Scientist: The target is a GIY-YIG nuclease family protein from an unclassified Mesorhizobium, and the binder is a nanobody.

Target: MRFYEYVYFIKPVGMDGPVKIGCTIDVQKRLRELEKSSPMQLEVAAFVRGGLGLERKLHAYFQASHSHGEWFHRSIALAHLIEKLRNGVAISDAIDLSGVKILRSGVLAASVRELRPDLFEVA

Starting nanobody: QVQLQESGGGLVQAGGSLRLSCAASGGTLSDYDMGWFRQAPGKEREFVAASLWILRRTYYADSVRGRFTISRDNAKNTVYLEMNSLKPEDTAVYYCAAGRQFLPGNPPADEVDFWGQGTQVTVSS

Modelled complex:
Amino acid sequence: MRFYEYVYFIKPVGMDGPVKIGCTIDVQKRLRELEKSSPMQLEVAAFVRGGLGLERKLHAYFQASHSHGEWFHRSIALAHLIEKLRNGVAISDAIDLSGVKILRSGVLAASVRELRPDLFEVA
Amino acid sequence: QVQLQESGGGLVQAGGSLRLSCAASGGTLSDYDMGWFRQAPGKEREFVAASLWILRRTYYADSVRGRFTISRDNAKNTVYLEMNSLKPEDTAVYYCAAGRQFLPGNPPADEVDFWGQGTQVTVSS
Repeated sequence: MRFYEYVYFIKPVGMDGPVKIGCTIDVQKRLRELEKSSPMQLEVAAFVRGGLGLERKLHAYFQASHSHGEWFHRSIALAHLIEKLRNGVAISDAIDLSGVKILRSGVLAASVRELRPDLFEVA
Repeated sequence: QVQLQESGGGLVQAGGSLRLSCAASGGTLSDYDMGWFRQAPGKEREFVAASLWILRRTYYADSVRGRFTISRDNAKNTVYLEMNSLKPEDTAVYYCAAGRQFLPGNPPADEVDFWGQGTQVTVSS
């Protein structure tokens, strides 16, 4: 059995967001883990092969719509990416990350926001 | 550990229909992505159809879209390929495939963890 790393997009069932963008070797197991601590049922919206480098670039790319932790508000760009990935478009064709810069220290430039429970509701 | 056994192949006239079955033993298919690949003589094995359980979606090669349907019966631990409007070009050995996490779209064969032995489908003109 082979082990690959995957970047996943997980969201509440029946809603377009917020979307968690994370990395794992087992998407099925990760979904179950997240559901144990979630008040809502969750589903995998998309996933692709990729590791922490890809995850970090995606976090930086979508920083303007960041909510908290690894959760992001739905944006038109994020929704379009998810739909392309669901249709089998390769990540390199689905989004151009060549201009994304990651801070060397591993600290991402993120919006400082207080956690708000209403951010898990679709507008 | 999962063992896959295909059945339902045979000879059929062009325009006809056939249903392939793939029974699993030694494991439960409800935790796997399932698919069908085929291999014509002298050609590489090619993707036909997949049912990805975690995304709850099915995918088809362009050459079969609209004619073939993949489905599952978890109670029987079986996956099916219903083939309609068959063409001579569909002649091949059809292989059932299982994996833990097929990529969306046309998964490459290297994502397959378990293969069946294959069943011959021959479409006469």

Where is the site?

Colleague: It spans target strands carrying Tyr6, Phe47 and Arg49, flanked by helices bearing Gln28 and Arg86. Numbering is sequential along each chain, not by antibody convention. Both structures and binding outcomes here are computed, not measured.

Scientist: In the binder's CDR3, Gln101 touches target Tyr6, Asp26 and Val27 and hydrogen-bonds to the Ile25 and Val27 backbones. Would asparagine in its place be a step backward?

Colleague: More like standing still, by prediction, so the parent sequence stays. The shorter amide keeps target Tyr6 and the Val27 bond, and a new backbone bond between binder Asp31 and target Gln28 may compensate.

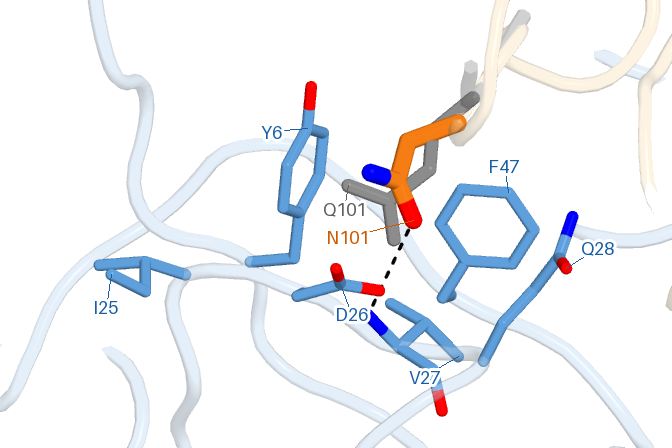
Asparagine (orange) in place of Gln101 (gray), with target Tyr6, Ile25 and Val27 (blue). Dashes in these pictures mark polar contacts in a single prediction; the text follows the consensus of the predictions, so the two can differ.

Scientist: Combine that swap with aspartate in place of Leu103, which touches target Tyr6, Phe47, Val48 and Arg49, and glutamate in place of Asp110, Arg49's salt-bridge partner. Stronger, weaker or unchanged?

Colleague: Predicted much weaker. Asn101 meets target Tyr6 and Phe47 without its hydrogen bonds, and neither acid holds a contact. CDR3 probably loses too many attachments at once.

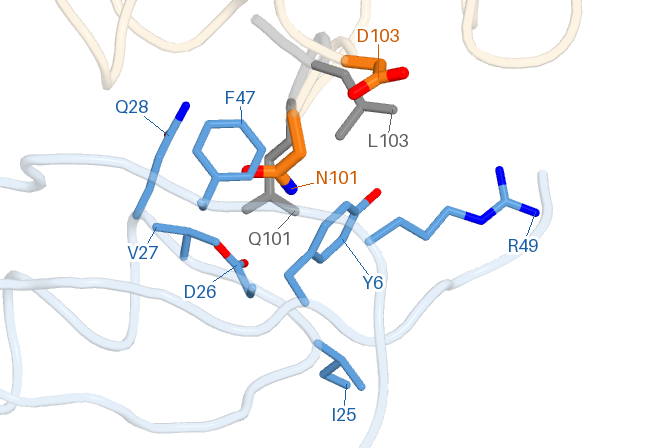
Asparagine at 101 and aspartate at 103, with target Tyr6, Phe47 and Arg49.

Scientist: CDR2's Arg57 lies against target Arg86, also positive, and hydrogen-bonds to Asn87. How does glutamate in its place change affinity?

Colleague: Predicted affinity hardly moves. Target Arg86 gains a salt bridge to Glu57 and a backbone bond with binder Leu55, perhaps offset by the lost packing and Asn87 bond.

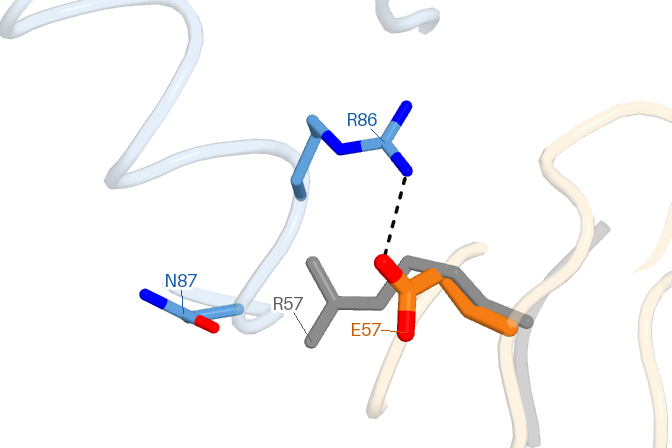
Glutamate in place of Arg57, with target Arg86 and Asn87.

Scientist: Take arginine in place of Ile54, which touches target Gln28, Val44 and Phe47; glutamate in place of Arg100, which pairs with target Asp26; and phenylalanine in place of Leu103. A step backward?

Colleague: Yes, predicted binding worsens sharply, with no reliable placement. Charge on a hydrophobic patch, repulsion from Asp26 or added bulk could each contribute.

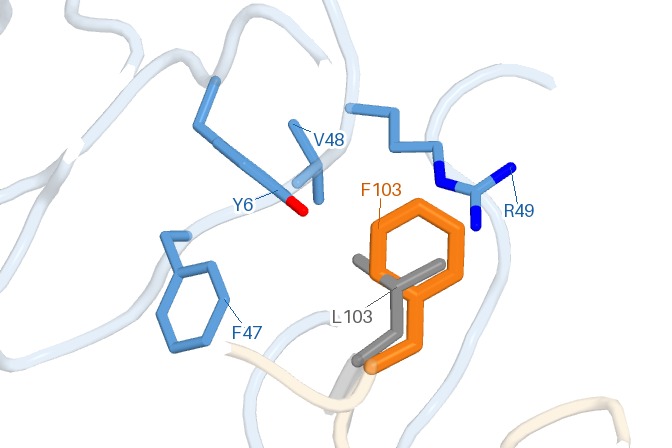
Phenylalanine in place of Leu103, overlaid on the earlier pose, with target Tyr6 and Phe47.

Scientist: Sort this trial as stronger, weaker or unchanged: that phenylalanine again, tyrosine in place of Asp110, and leucine in place of Tyr59, which hydrogen-bonds to target Arg86's backbone.

Colleague: Much weaker, in the prediction. The pose is too uncertain to read, though leucine cannot supply that hydrogen bond, nor tyrosine a salt bridge.

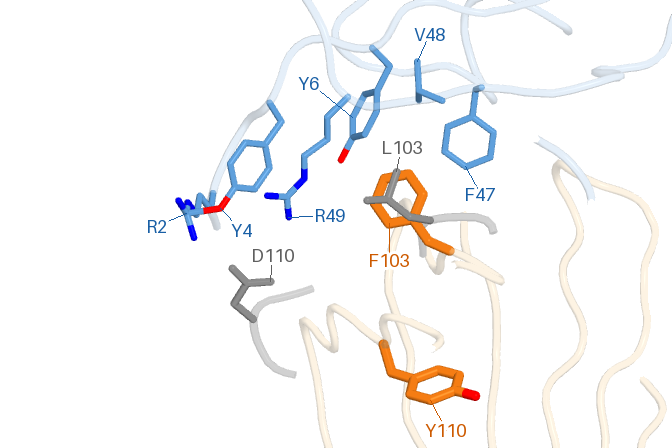
Phenylalanine at 103 and tyrosine at 110, with target Phe47 and Arg49.

Scientist: How does affinity respond to methionine in place of CDR1's Asp31, which grazes target Gln28; threonine in place of Leu55, which covers target Val44 and Phe47; and aspartate in place of Tyr59?

Colleague: It is predicted to fall steeply. Met31 makes a backbone bond with Gln28, but Thr55 loses Val44 and Asp59 disengages, suggesting a loosened CDR2.

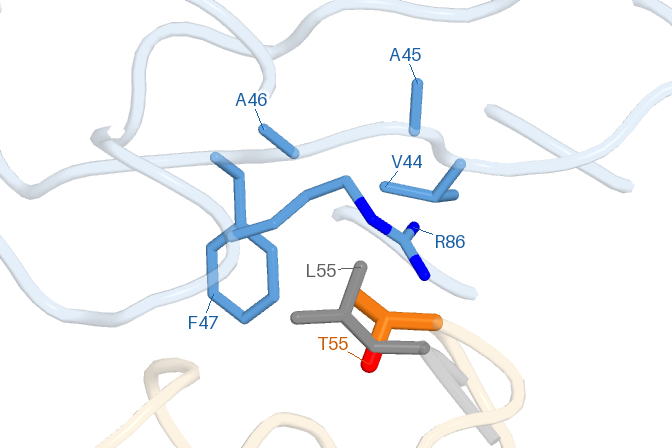
Threonine in place of Leu55, with target Val44 and Phe47.

Scientist: Binder Pro104 rests on target Phe47, which binder Phe102 only brushes. Would arginines in place of Gln101 and Pro104, with tyrosine in place of Phe102, be a setback?

Colleague: Yes, a large predicted one, leaving no dependable pose. Two long, charged side chains may fit poorly on this aromatic surface.

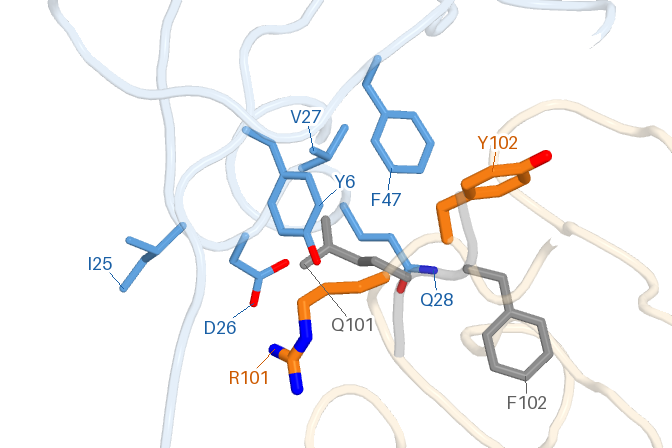
Arginine at 101 and tyrosine at 102, with target Tyr6 and Phe47.

Scientist: Consider glycine in place of Trp53, which leans on target Gln28, threonine in place of Arg100 and glycine in place of Asp110. Stronger, weaker or the same?

Colleague: Weaker, as modelled. The Gln28 contact and salt bridges to target Asp26 and Arg49 vanish from these positions, and the losses may add up.

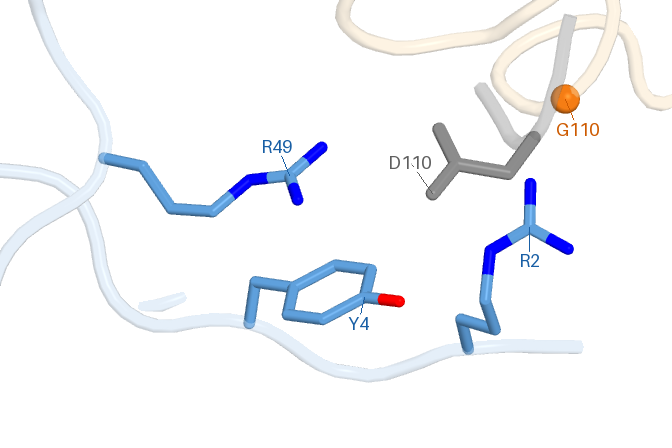
Glycine in place of Asp110, with target Arg2 and Arg49.

Scientist: What happens to affinity with glycine in place of Asp31, valine in place of Pro104 and phenylalanine in place of Gly105, which skims target Gly88?

Colleague: It is expected to drop. Val104 leaves target Phe47 for Arg86 and Gly88, and Phe105 also meets Gly88. These contacts may be poor substitutes for proline's.

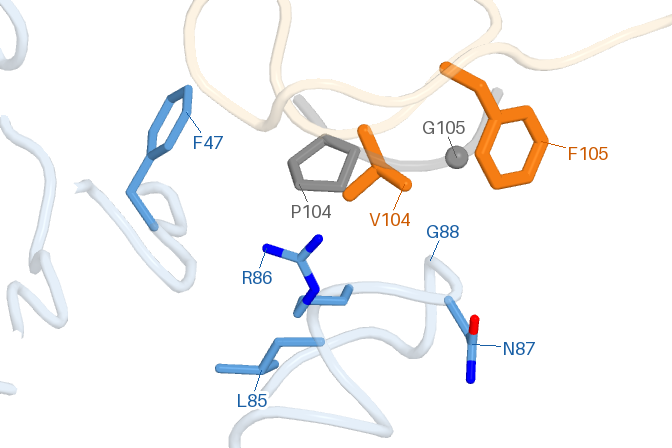
Valine at 104 and phenylalanine at 105, with target Phe47 and Gly88.

Scientist: Would threonine alone in place of Pro104, over target Phe47, be a step backward?

Colleague: Yes, computed binding is far worse, with no trustworthy pose. Proline may set a loop shape that a side chain branching near the backbone disturbs.

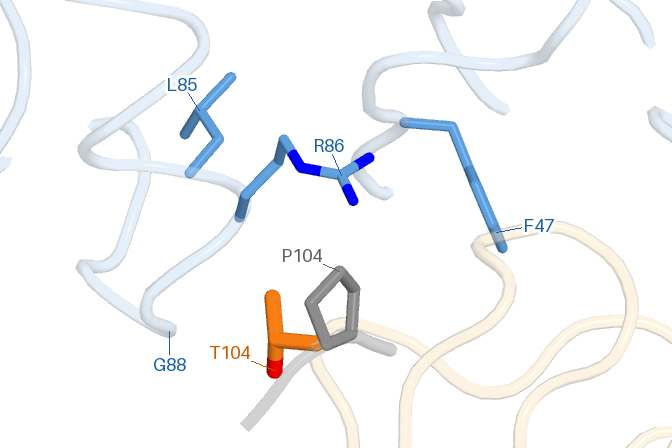
Threonine in place of Pro104, with target Phe47 and Arg86.

Scientist: And glutamine in place of Pro104: stronger, weaker or no change?

Colleague: Essentially no predicted change. Glutamine hydrogen-bonds to target Phe47's backbone and reaches Leu85 and Arg86, which may repay the loss of proline.

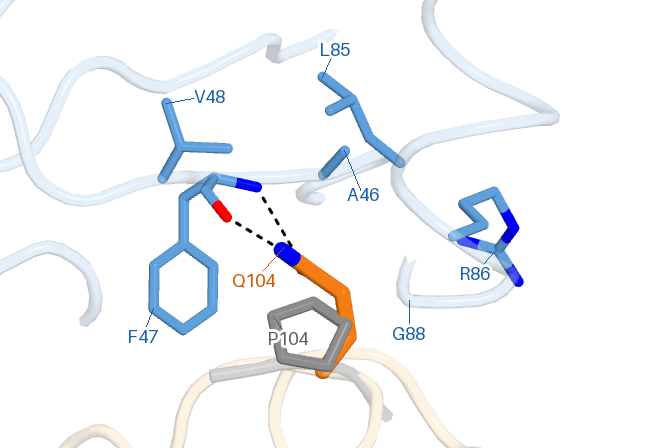
Glutamine in place of Pro104, with target Phe47, Leu85 and Arg86.

Scientist: Beside target Arg86, put lysine in place of Arg57 and arginine in place of Tyr59; beside target Asp26, tyrosine in place of Arg100. How does affinity change?

Colleague: The prediction lowers it. The old residues' hydrogen bonds and salt bridge go, as does binder Asp110's bridge. That apparently outweighs gains such as binder Asp31 pairing with target Arg32.

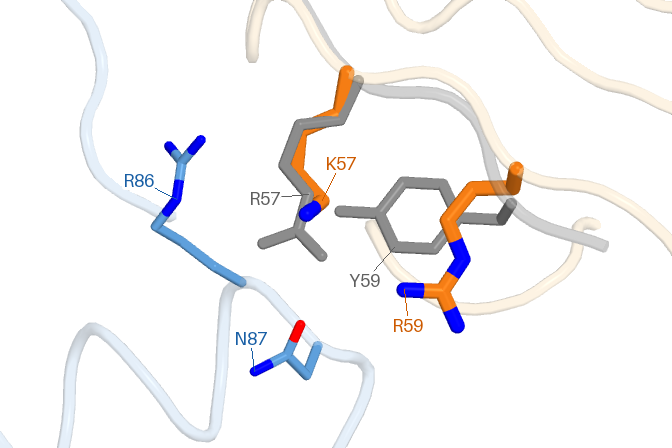
Lysine at 57 and arginine at 59, with target Arg86 and Asn87.

Scientist: Would threonine in place of Trp53, against target Gln28, set the binder back?

Colleague: No, predicted binding holds about level. Thr53 makes no lasting contact, so the large ring seems dispensable.

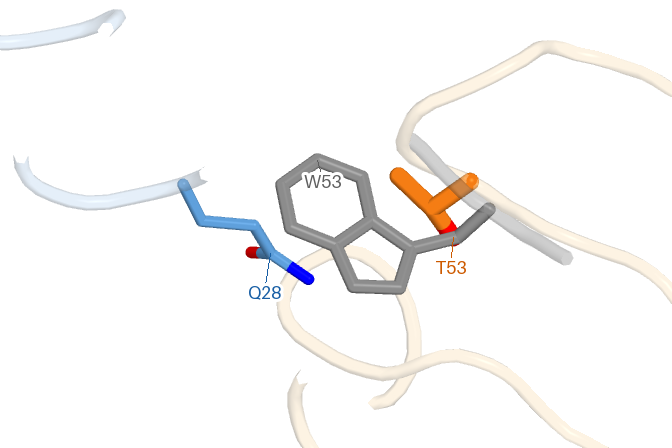
Threonine in place of Trp53, with target Gln28.

Scientist: Now sort glutamate alone in place of Asp110, the partner of target Arg49: stronger, weaker or unchanged?

Colleague: Predicted about unchanged, so the parent sequence is still the original. Glu110 loses the bridge and just grazes target Arg2, suggesting that pairing is not essential by itself.

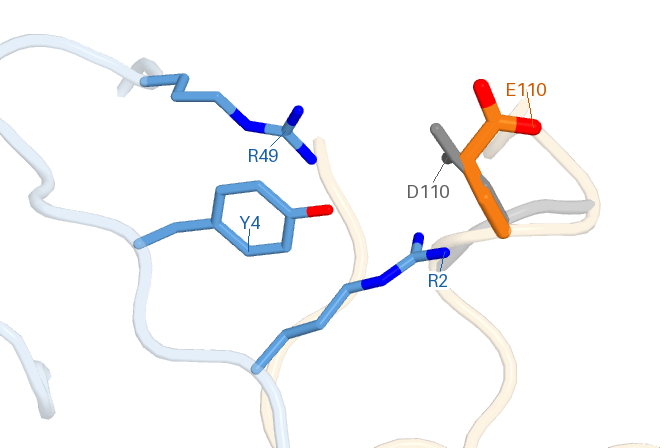
Glutamate in place of Asp110, with target Arg2 and Arg49.

Scientist: Take isoleucine in place of CDR2's Leu52, which has no stable contact, lysine in place of Arg57 and aspartate in place of Leu103. How does affinity change?

Colleague: It is predicted to rise greatly, and this becomes the parent sequence. Ile52 reaches target Phe47, binder Ile54 adds target Leu31, and Lys57 stays against Arg86. Asp103 lies along target Val48 and Arg49, hydrogen-bonding to the latter's backbone. Fuller hydrophobic packing plus that bond may explain it, but no swap earns sole credit. Lys57 and Asp103 both appear in losing combinations, so context seems to matter.

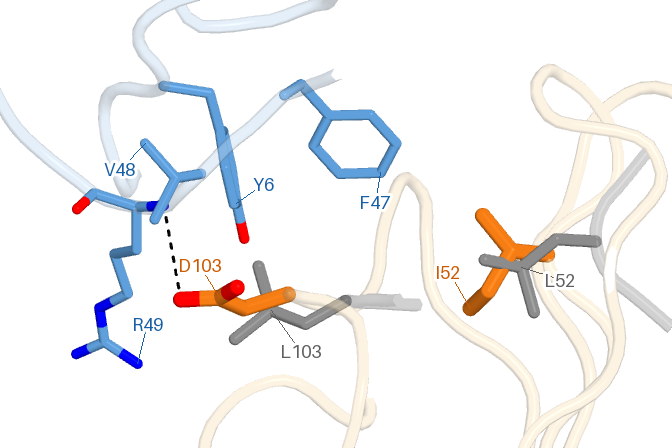
Aspartate at 103 and isoleucine at 52, with target Phe47, Val48 and Arg49.

Scientist: CDR3's Pro108 lightly touches target Arg49. Would serine in its place be a step backward?

Colleague: No, a predicted step forward, and it is kept. Serine touches Arg49 just as lightly, while binder Arg100 loses both its bridge to target Asp26 and its proximity to positive Arg32. The contacts don't clearly explain the gain.

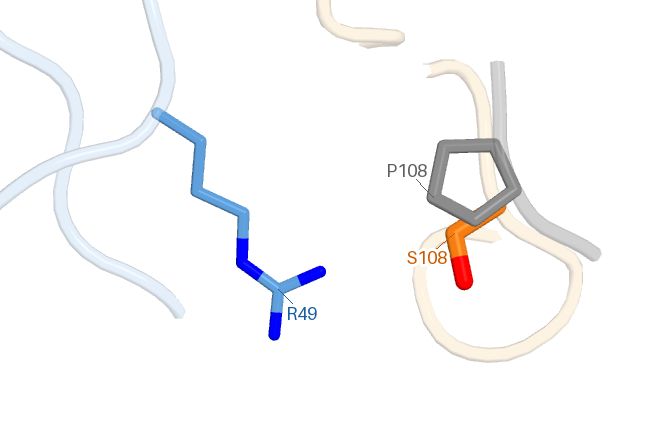
Serine in place of Pro108, with target Arg49.

Scientist: Which design is best overall?

Colleague: The one carrying Ile52, Lys57, Asp103 and Ser108, confidently placed and predicted to bind far better than the start: QVQLQESGGGLVQAGGSLRLSCAASGGTLSDYDMGWFRQAPGKEREFVAASIWILRKTYYADSVRGRFTISRDNAKNTVYLEMNSLKPEDTAVYYCAAGRQFDPGNPSADEVDFWGQGTQVTVSS

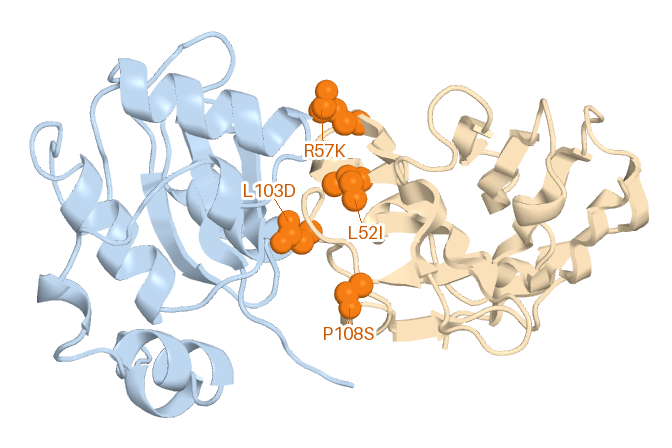
The final complex, target pale blue and binder pale orange, with changed side chains as orange spheres.

Scientist: What does this target want from a binder?

Colleague: The predictions favor aliphatic side chains at binder positions 52, 54 and 55, around target Phe47 and Val44. They also favor polar groups that reach the target's backbone: Tyr59 to Arg86, Gln101 to Ile25 and Val27, and, alongside Ile52 and Lys57, Asp103 to Arg49. Proline or glutamine suits binder position 104 and serine suits 108, while Trp53 and Asp110 each tolerate a swap. They disfavor threonine at 104, combinations that put arginine against the hydrophobic patch, and shedding several polar contacts together.